Reading side-chain swaps in a minibinder against an SCP2 domain

The target is a bacterial SCP2 domain-containing protein. Its binding site is mostly helical, with contributions from loops and a strand, and mixes hydrophobic side chains with polar and charged ones.

Target sequence: MIEDLKDRVNADVNLVRRGRFLSTTFLLEIGAAAWLITIADGKIVAVTRGPFVMPSWSFALRASEEEWTKFWSAKPQPGSHDLMALIKRRTLKAEGNLQIFMANLRYFKEALVKLRATGVAA

Starting minibinder, 74 residues: SNSIVFDMLVNDTEEEIKQKVRDAAKAGKITDAQAAELIRLFPLWLKAIDTGDYSGISDAEILKMVRIVERYFQ

In silico complex, binder last:
């Protein structure tokens, strides 16, 4: 659930510290669903599901629900394990201010992997 | 636009990138210092995206590479 992103990211003190100079809003598009995620100094301060009225974001990450499900699997296959692997395969589209995204790539990968299901309960 | 930048960043081989960089420097489109930085940074970047392990390249280095590519290789 995308709403869990805020609590899971903000509980990771090292991840928040990595993003301490990062303040932006980005769009996360999952098939027909869209989310705006706002980061202030490395903390997620808002997670809002669309539709939106006159939204603004610095960059967008867009993929199908199927491709995001593969990325969020507890044990993703090679090719679905990393944001750049999805981009290379053209199953994820990154658009907008690529400098913000690319300069903080580790932050965004580690933040988004927080939604992975764990294998511990099995 | 962004598709050319992403092709160079994620799909071009190291040798294709070096040739583009050498050609751009010879044409005066980038400085020799910019060319040297791209030749140094691209192998680190390509290793990182191949492995998913970004410990060998800094956020600042990734940004430097991206800025040069976006400005001069579109």
């Amino acid at each position: 659930m995308i709403e869990d992103l805020k609590d899971r990211v903000n509980a990771d003190v090292n991840l928040v510290r990595r993003g301490r100079f990062l303040s932006t809003t980005f769009l996360l598009e999952i098939g027909a669903a869209a989310w705006l995620i706002t980061i202030a100094d490395g903390k997620i301060v808002a997670v809002t599901r669309g539709p939106f009225v006159m939204p603004s974001w610095s960059f967008a990450l867009r993929a199908s629900e199927e491709e995001w499900t593969k990325f969020w699997s507890a044990k993703p296959q090679p090719g679905s394990h990393d944001l750049m692997a999805l981009i290379k395969r053209r199953t994820l589209k990154a658009e907008g201010n690529l400098q913000i995204f690319m300069a903080n790539l580790r932050y965004f990968k580690e933040a988004l992997v927080k939604l992975r299901a764990t294998g511990v309960a099995a | 636009s962004n598709s050319i930048v992403f092709d160079m960043l994620v799909n071009d081989t190291e040798e294709e990138i070096k040739q583009k960089v050498r050609d751009a420097a010879k044409a005066g489109k980038i400085t020799d210092a910019q060319a040297a930085e791209l030749i140094r940074l691209f192998p680190l970047w390509l290793k990182a995206i191949d492995t998913g392990d970004y410990s060998g390249i800094s956020d600042a280095e990734i940004l430097k590479m991206v800025r040069i590519v976006e400005r001069y290789f579109q």

Nothing here comes from measurement; every structure and outcome is predicted. Each step tests a variant of the current lead, which is the starting design until something outranks it. Swaps are always in the binder, and only those that improve on the lead are kept.

Step 1 is Arg67→Gly/Glu70→Gln, in binder helix 4. Both old residues hydrogen-bond to target Gln99, and the arginine also packs against it. Should this variant be considered a downgrade from the current lead?

Prediction: Yes, a downgrade. Gly67 only grazes target Gln99, and Gln70 rests against it without a hydrogen bond. The lost bonds and glycine's poor helix propensity may both contribute, but the swaps cannot be judged separately.

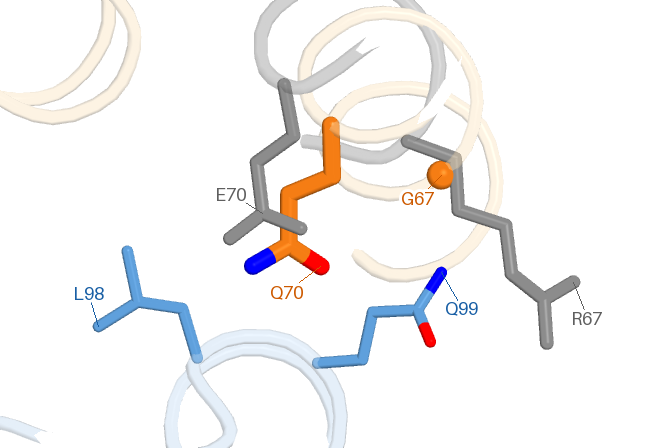
Arg67→Gly/Glu70→Gln near target Leu98 and Gln99, with old side chains gray, new ones orange and target residues blue. These views use one predicted model apiece and draw its polar contacts as dashes; only those that persist from model to model count as bonds in the text.

Step 2 is Ile57→Trp, in the binder loop before helix 4. The isoleucine's backbone hydrogen-bonds to target Arg106. Which binds more tightly, the variant or the current lead?

Prediction: The current lead, by a wide margin. Trp57 keeps the backbone bond, but binder Trp45 loses its packing on target Met84, among other changes. The bulky indole may distort the binder around the loop.

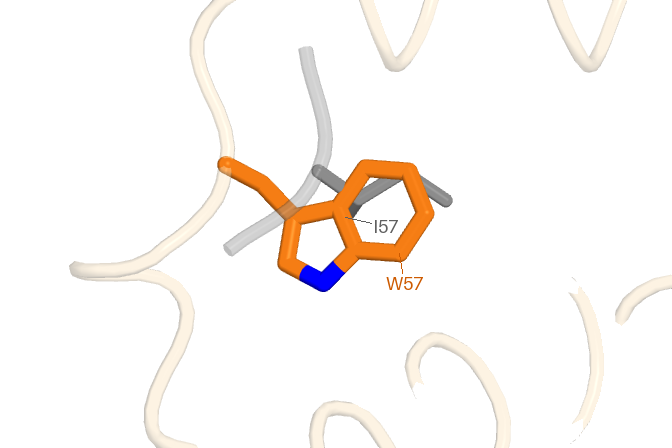
Ile57→Trp, with no target residue close enough to draw.

Step 3, Ile57→Ala, puts a small side chain at the same position, whose backbone bonds to target Arg106. If this were the only difference from the current lead, would binding stay the same?

Prediction: No, it is expected to fall sharply. No reliable bound arrangement emerges. Since both larger and smaller residues fare badly, isoleucine probably has the shape needed to support the loop.

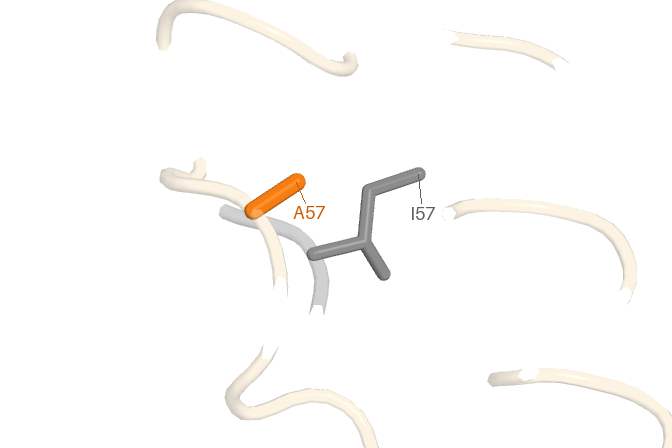
Ile57→Ala, with no target residue within drawing range.

Step 4, Glu70→Lys, reverses the charge of a helix 4 residue that hydrogen-bonds to target Gln99. Is the variant worse at binding than the current lead?

Prediction: Yes, it is computed to be worse. Lys70 still lies against target Gln99, but the bond is gone. Lysine's side chain cannot accept a hydrogen bond, and its positive charge may be unwelcome at a site rich in basic residues.

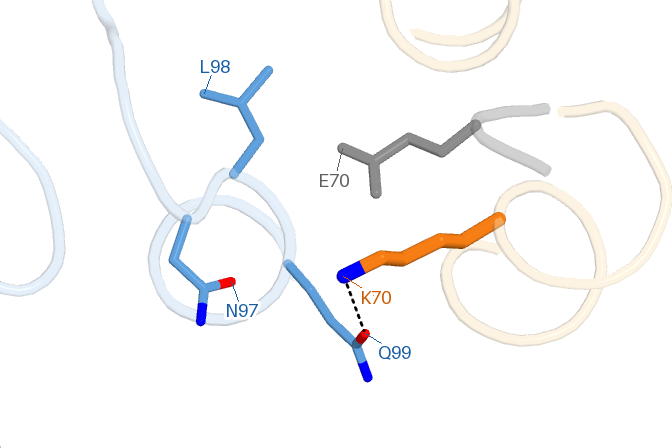
Glu70→Lys beside target Asn97, Leu98 and Gln99.

Step 5 is Tyr54→His, in the binder loop. The tyrosine packs against target Asp82, Leu105 and Arg106, hydrogen-bonding to the aspartate and, through its backbone, to the arginine. Would you regret ordering this swap?

Prediction: Probably; modelled binding gets much worse. The variant cannot be placed on the target with confidence. Histidine is shorter and more polar, so it likely cannot both reach the aspartate and cover the neighboring surface.

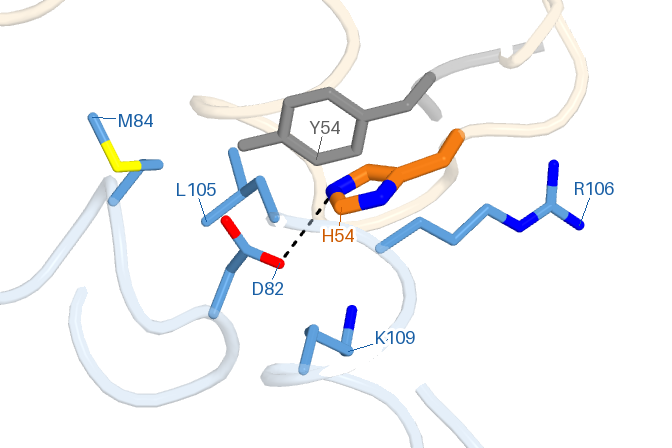
Tyr54→His among target Asp82, Met84, Leu105, Arg106 and Lys109.

Step 6 is Val10→Asp, in binder helix 1, where the valine leans on target Lys88. Does this make the binder stickier?

Prediction: No, far less sticky in the model, with no trustworthy pose. An acid beside a lysine looks attractive, but valine may be touching the lysine's hydrocarbon stem, where a carboxylate would be costly to bury.

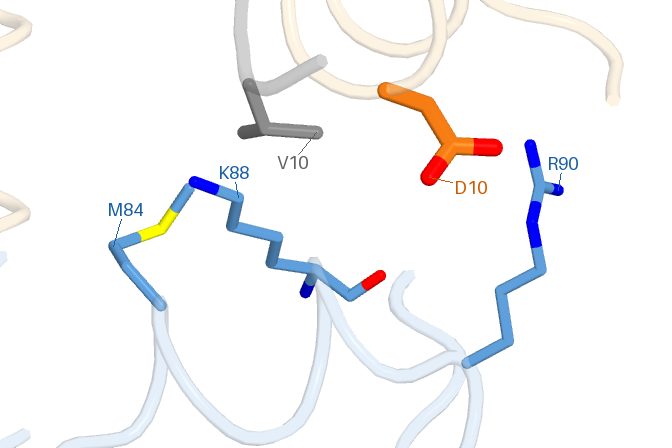
Val10→Asp laid onto the earlier design's pose, near target Met84, Lys88 and Arg90.

Step 7 is Asp7→Ser, also in helix 1. The aspartate forms a salt bridge with target Arg90. Does this variant count as a downgrade?

Prediction: Yes, it ranks below the current lead. Ser7 makes no lasting contact with the target. A short, neutral side chain presumably gives up the charge pairing and supplies nothing in return.

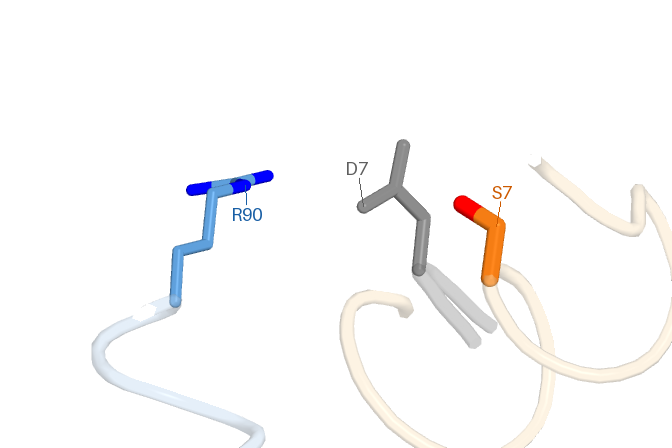
Asp7→Ser beside target Arg90.

Step 8 is Gly52→Trp, in the binder loop, where the glycine backbone hydrogen-bonds to target Lys109. Of the variant and the current lead, which holds the target more tightly?

Prediction: The current lead is expected to. Trp52 spreads across target Pro78, Gly79, His81, Asp82 and Ala85, but the backbone bond disappears, as does the bond from binder Tyr54 to target Asp82. The added surface apparently fails to repay the disturbed loop geometry.

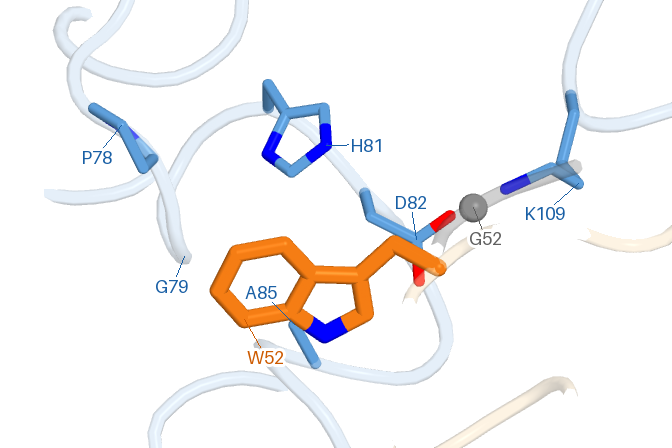
Gly52→Trp with target Pro78, Gly79, His81, Asp82, Ala85 and Lys109.

Step 9 is Asp59→Thr/Glu70→Arg, in helix 4. Asp59 touches target Ala103 and forms a salt bridge with target Arg106, while Glu70 bonds to target Gln99. With only these differences, would binding remain the same?

Prediction: No, computed binding drops steeply, and the pose becomes uncertain. Removing two acids and adding a base plausibly spoils the charge match with the target, though neither swap is tested alone.

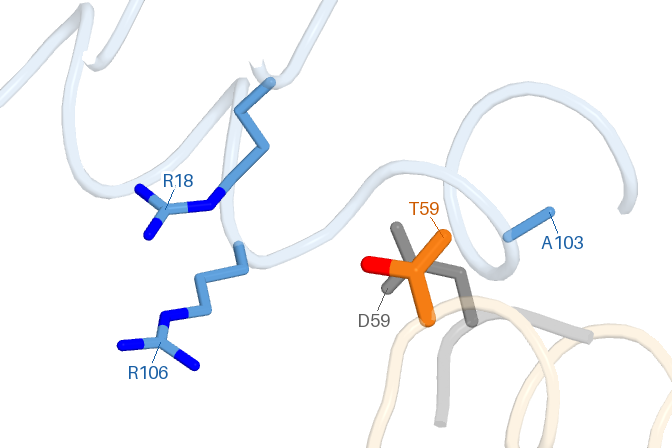
The Asp59→Thr swap near target Arg18, Ala103 and Arg106.

Step 10 is Ile49→Trp, in binder helix 3, where the isoleucine sits against target Met84. Is this a poorer binder than the current lead?

Prediction: Yes, poorer as modelled. Trp49 reaches target Met84, Lys88, Met102 and Leu105, but the binder shifts, parting its Trp45 from target Met84 and its Val10 from target Lys88. The larger ring seems to gain contacts at the expense of existing ones.

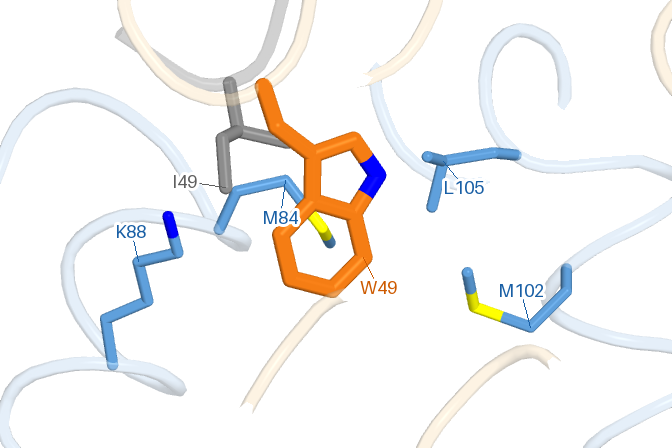
Ile49→Trp among target Met84, Lys88, Met102 and Leu105.

Step 11 is Trp45→Tyr, one turn earlier in helix 3. The tryptophan covers target Met84, Met102 and Leu105. As far as binding goes, is this an order you would regret?

Prediction: Probably, as binding is expected to weaken. Of those partners, Tyr45 keeps only Met102. Its smaller ring likely cannot span the hydrophobic patch as the indole does.

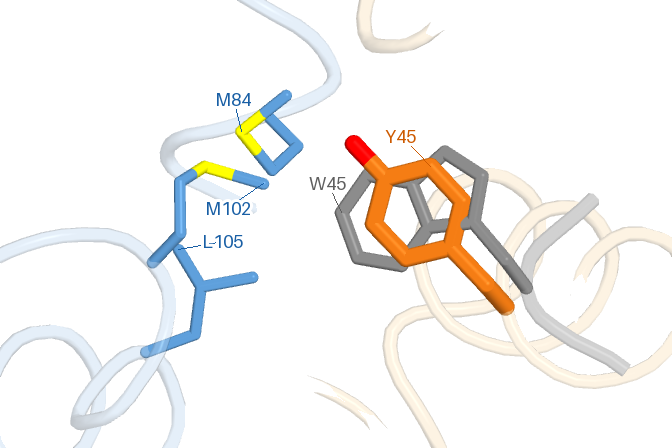
Trp45→Tyr facing target Met84, Met102 and Leu105.

Step 12 is Ile62→Pro, in helix 4, where the isoleucine packs against target Met102. Is the resulting binder any stickier?

Prediction: No, it is computed to be much less sticky. Pro62 merely brushes target Met102 and Ala103. Proline lacks the backbone hydrogen that helical bonding needs, so it probably strains the helix as well as removing packing.

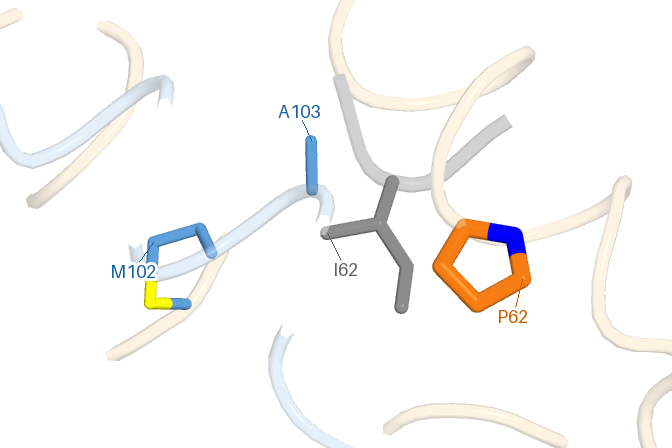
Ile62→Pro near target Met102 and Ala103.

Step 13 is Asn11→Tyr/Gly52→Gln. Asn11, in helix 1, lightly touches target Lys88 and Arg90, and the Gly52 backbone bonds to target Lys109. Should we call this pair a downgrade?

Prediction: Yes, a downgrade. Tyr11 packs against target Lys88 and Arg90 and bonds to the backbone of target Ile87. Gln52 trades its backbone bond for contact with target His81 and Asp82, while binder Tyr54 loses some packing. As in step 8, replacing glycine may unsettle the loop, though the share due to Tyr11 is unknown.

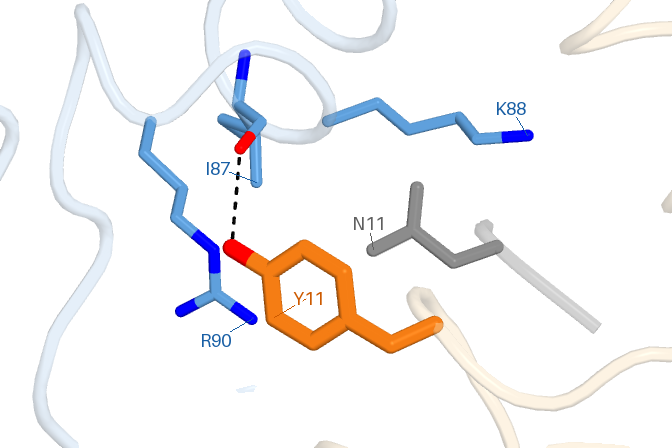
The Asn11→Tyr swap beside target Ile87, Lys88 and Arg90.

Step 14 is Ser58→Glu/Asp59→Ile, where the loop enters helix 4. Ser58 skims target Arg106, while Asp59 forms a salt bridge with it and touches target Ala103. Which binds more tightly, this variant or the current lead?

Prediction: The current lead, by a large computed margin. The variant has no dependable pose. An acid at position 58 may be unable to stand in for one at 59, where aspartate also suits the start of a helix, but either swap could be responsible.

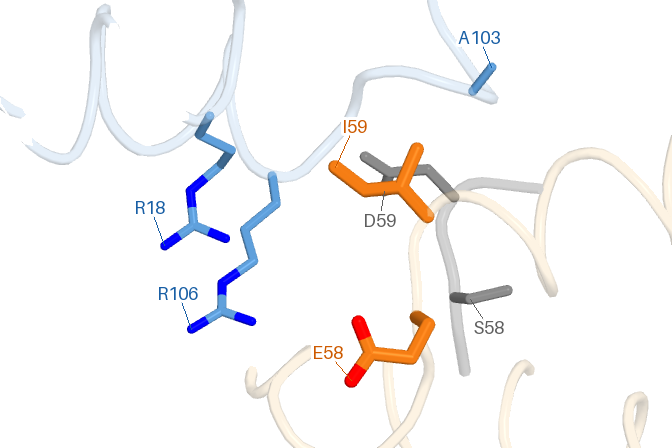
Ser58→Glu/Asp59→Ile near target Arg18, Ala103 and Arg106.

Step 15, Ser58→Ala, changes just the loop serine that skims target Arg106. With this single difference, would binding stay the same?

Prediction: No, it is expected to increase, and this variant becomes the current lead. Ala58 has no persistent target contact. Elsewhere, binder Phe6 gains packing on target Met84, and binder Asp59 leaves target Ala103. The contacts offer no direct explanation; a change in local backbone preference is one possibility.

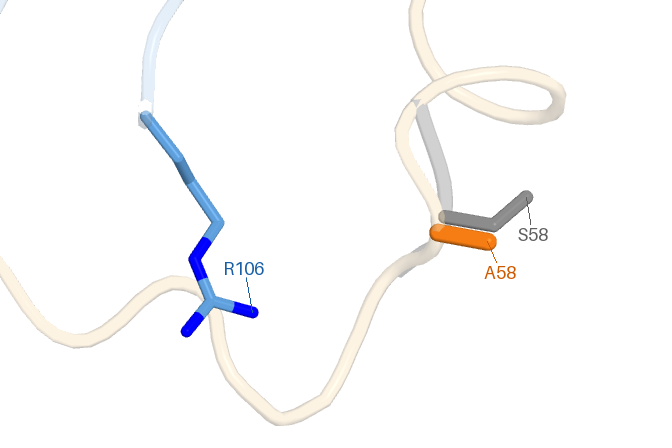
Ser58→Ala near target Arg106.

Step 16 is Leu63→Lys, in helix 4, where the leucine rests against target Gln99 and Ala103. Is this variant worse at binding than the current lead?

Prediction: No, it is modelled as far better, and Lys63 joins Ala58 in the current lead. The lysine hydrogen-bonds to the backbone of target Ala103. Binder Asn2 gains hydrogen bonds with target Leu98 and Gln99, and binder Ser3 packs against that leucine. Meanwhile, binder Asp7 loses its salt bridge to target Arg90, and binder Val10 its packing on target Lys88. The long, amine-tipped side chain may favor a somewhat different seating that outweighs those losses.

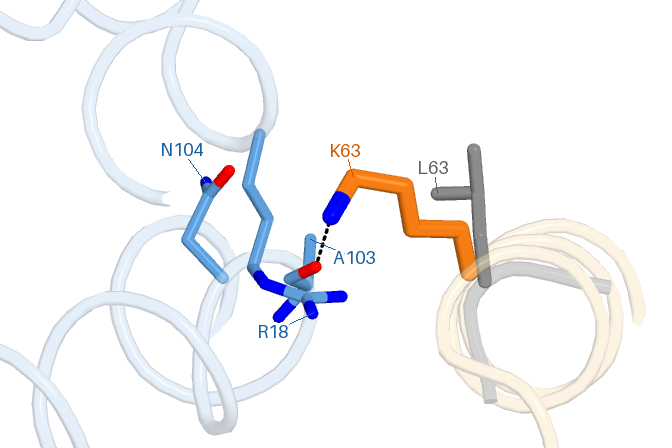
Leu63→Lys near target Arg18, Ala103 and Asn104, with the old binder laid onto the new pose.

Step 17 is Ser1→Asp, at the binder's N-terminus, where the serine makes glancing contact with target Leu98. Would ordering this one be cause for regret?

Prediction: Probably; computed binding gets worse, so Ser1 stays. Asp1 finds no stable partner, and binder Asn2 and Ser3 lose the interactions they gained in step 16. A charge beside this hydrophobic spot may draw the terminus away.

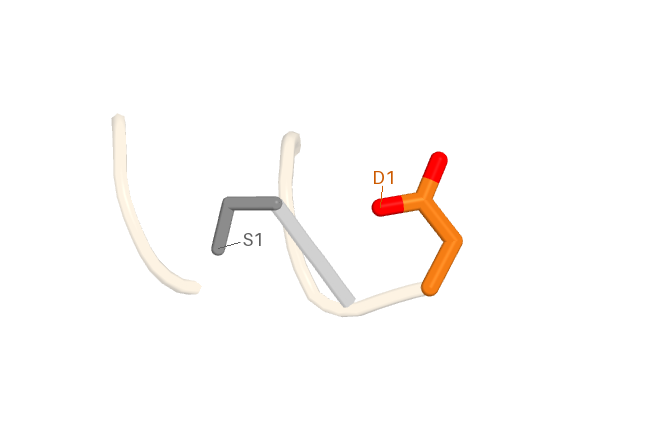
Ser1→Asp, with the old binder laid onto the new pose and no target residue near enough to draw.

Step 18 is Lys64→Phe/Glu70→Asp, in helix 4. Lys64 has no consistent target contact, and in the current lead Glu70 packs against target Gln99. Does the pair make the binder stickier?

Prediction: Yes, it is expected to be stickier, and both swaps are kept. Phe64 likewise has no regular target partner, Asp70 still meets target Gln99, and binder Lys63 adds packing on target Ala103. Dropping a positive charge while keeping an acid may suit this site, but the contacts explain little and neither swap can take sole credit.

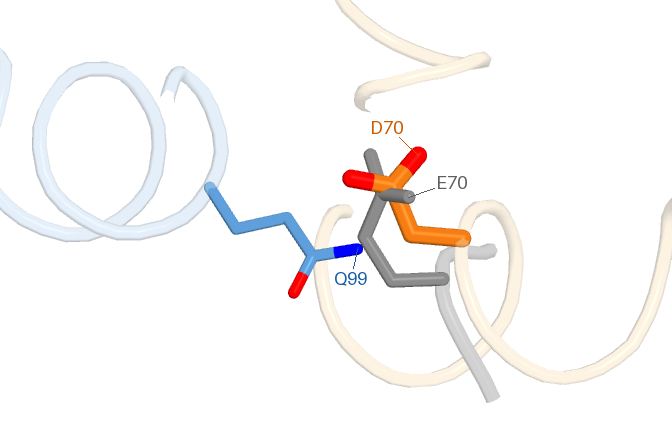
The Glu70→Asp swap beside target Gln99.

The best design overall carries Ser58→Ala/Leu63→Lys/Lys64→Phe/Glu70→Asp. It is predicted to bind far better than the start, with a confidently modelled interface.

Its sequence: SNSIVFDMLVNDTEEEIKQKVRDAAKAGKITDAQAAELIRLFPLWLKAIDTGDYSGIADAEIKFMVRIVDRYFQ

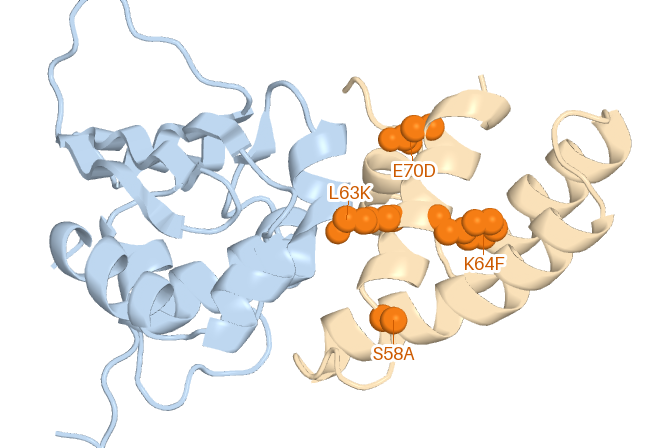
The whole final complex, with the target pale blue, the binder pale orange and side chains that differ from the start as orange spheres.

The predictions favor a binder that covers the target's hydrophobic patch with closely fitted nonpolar side chains. In the best design, binder Phe6 lies against target Met84, Ile87, Ala94, Leu98 and Met102, and binder Trp45 against target Met102 and Leu105, with binder Ile49, Ile62 and Val66 adding to the cover. In the binder loop, they favor Gly52, Tyr54 and Ile57, which hold hydrogen bonds to target Lys109, Asp82 and Arg106, followed by a small alanine at 58.

Around that core, they favor a lysine at binder position 63, which ends up bonded to target Asn104 and the backbone of target Ala103. They also lean toward acids at binder positions 59 and 70, finally beside target Arg18 and Gln99 respectively, although the case for 59 rests on paired swaps. They disfavor aspartate at binder positions 1 and 10, tryptophan at 49, 52 or 57, smaller side chains at 45, 54 or 57, and proline within helix 4. Extra contact at one position is not expected to help if it dislodges the interactions around it.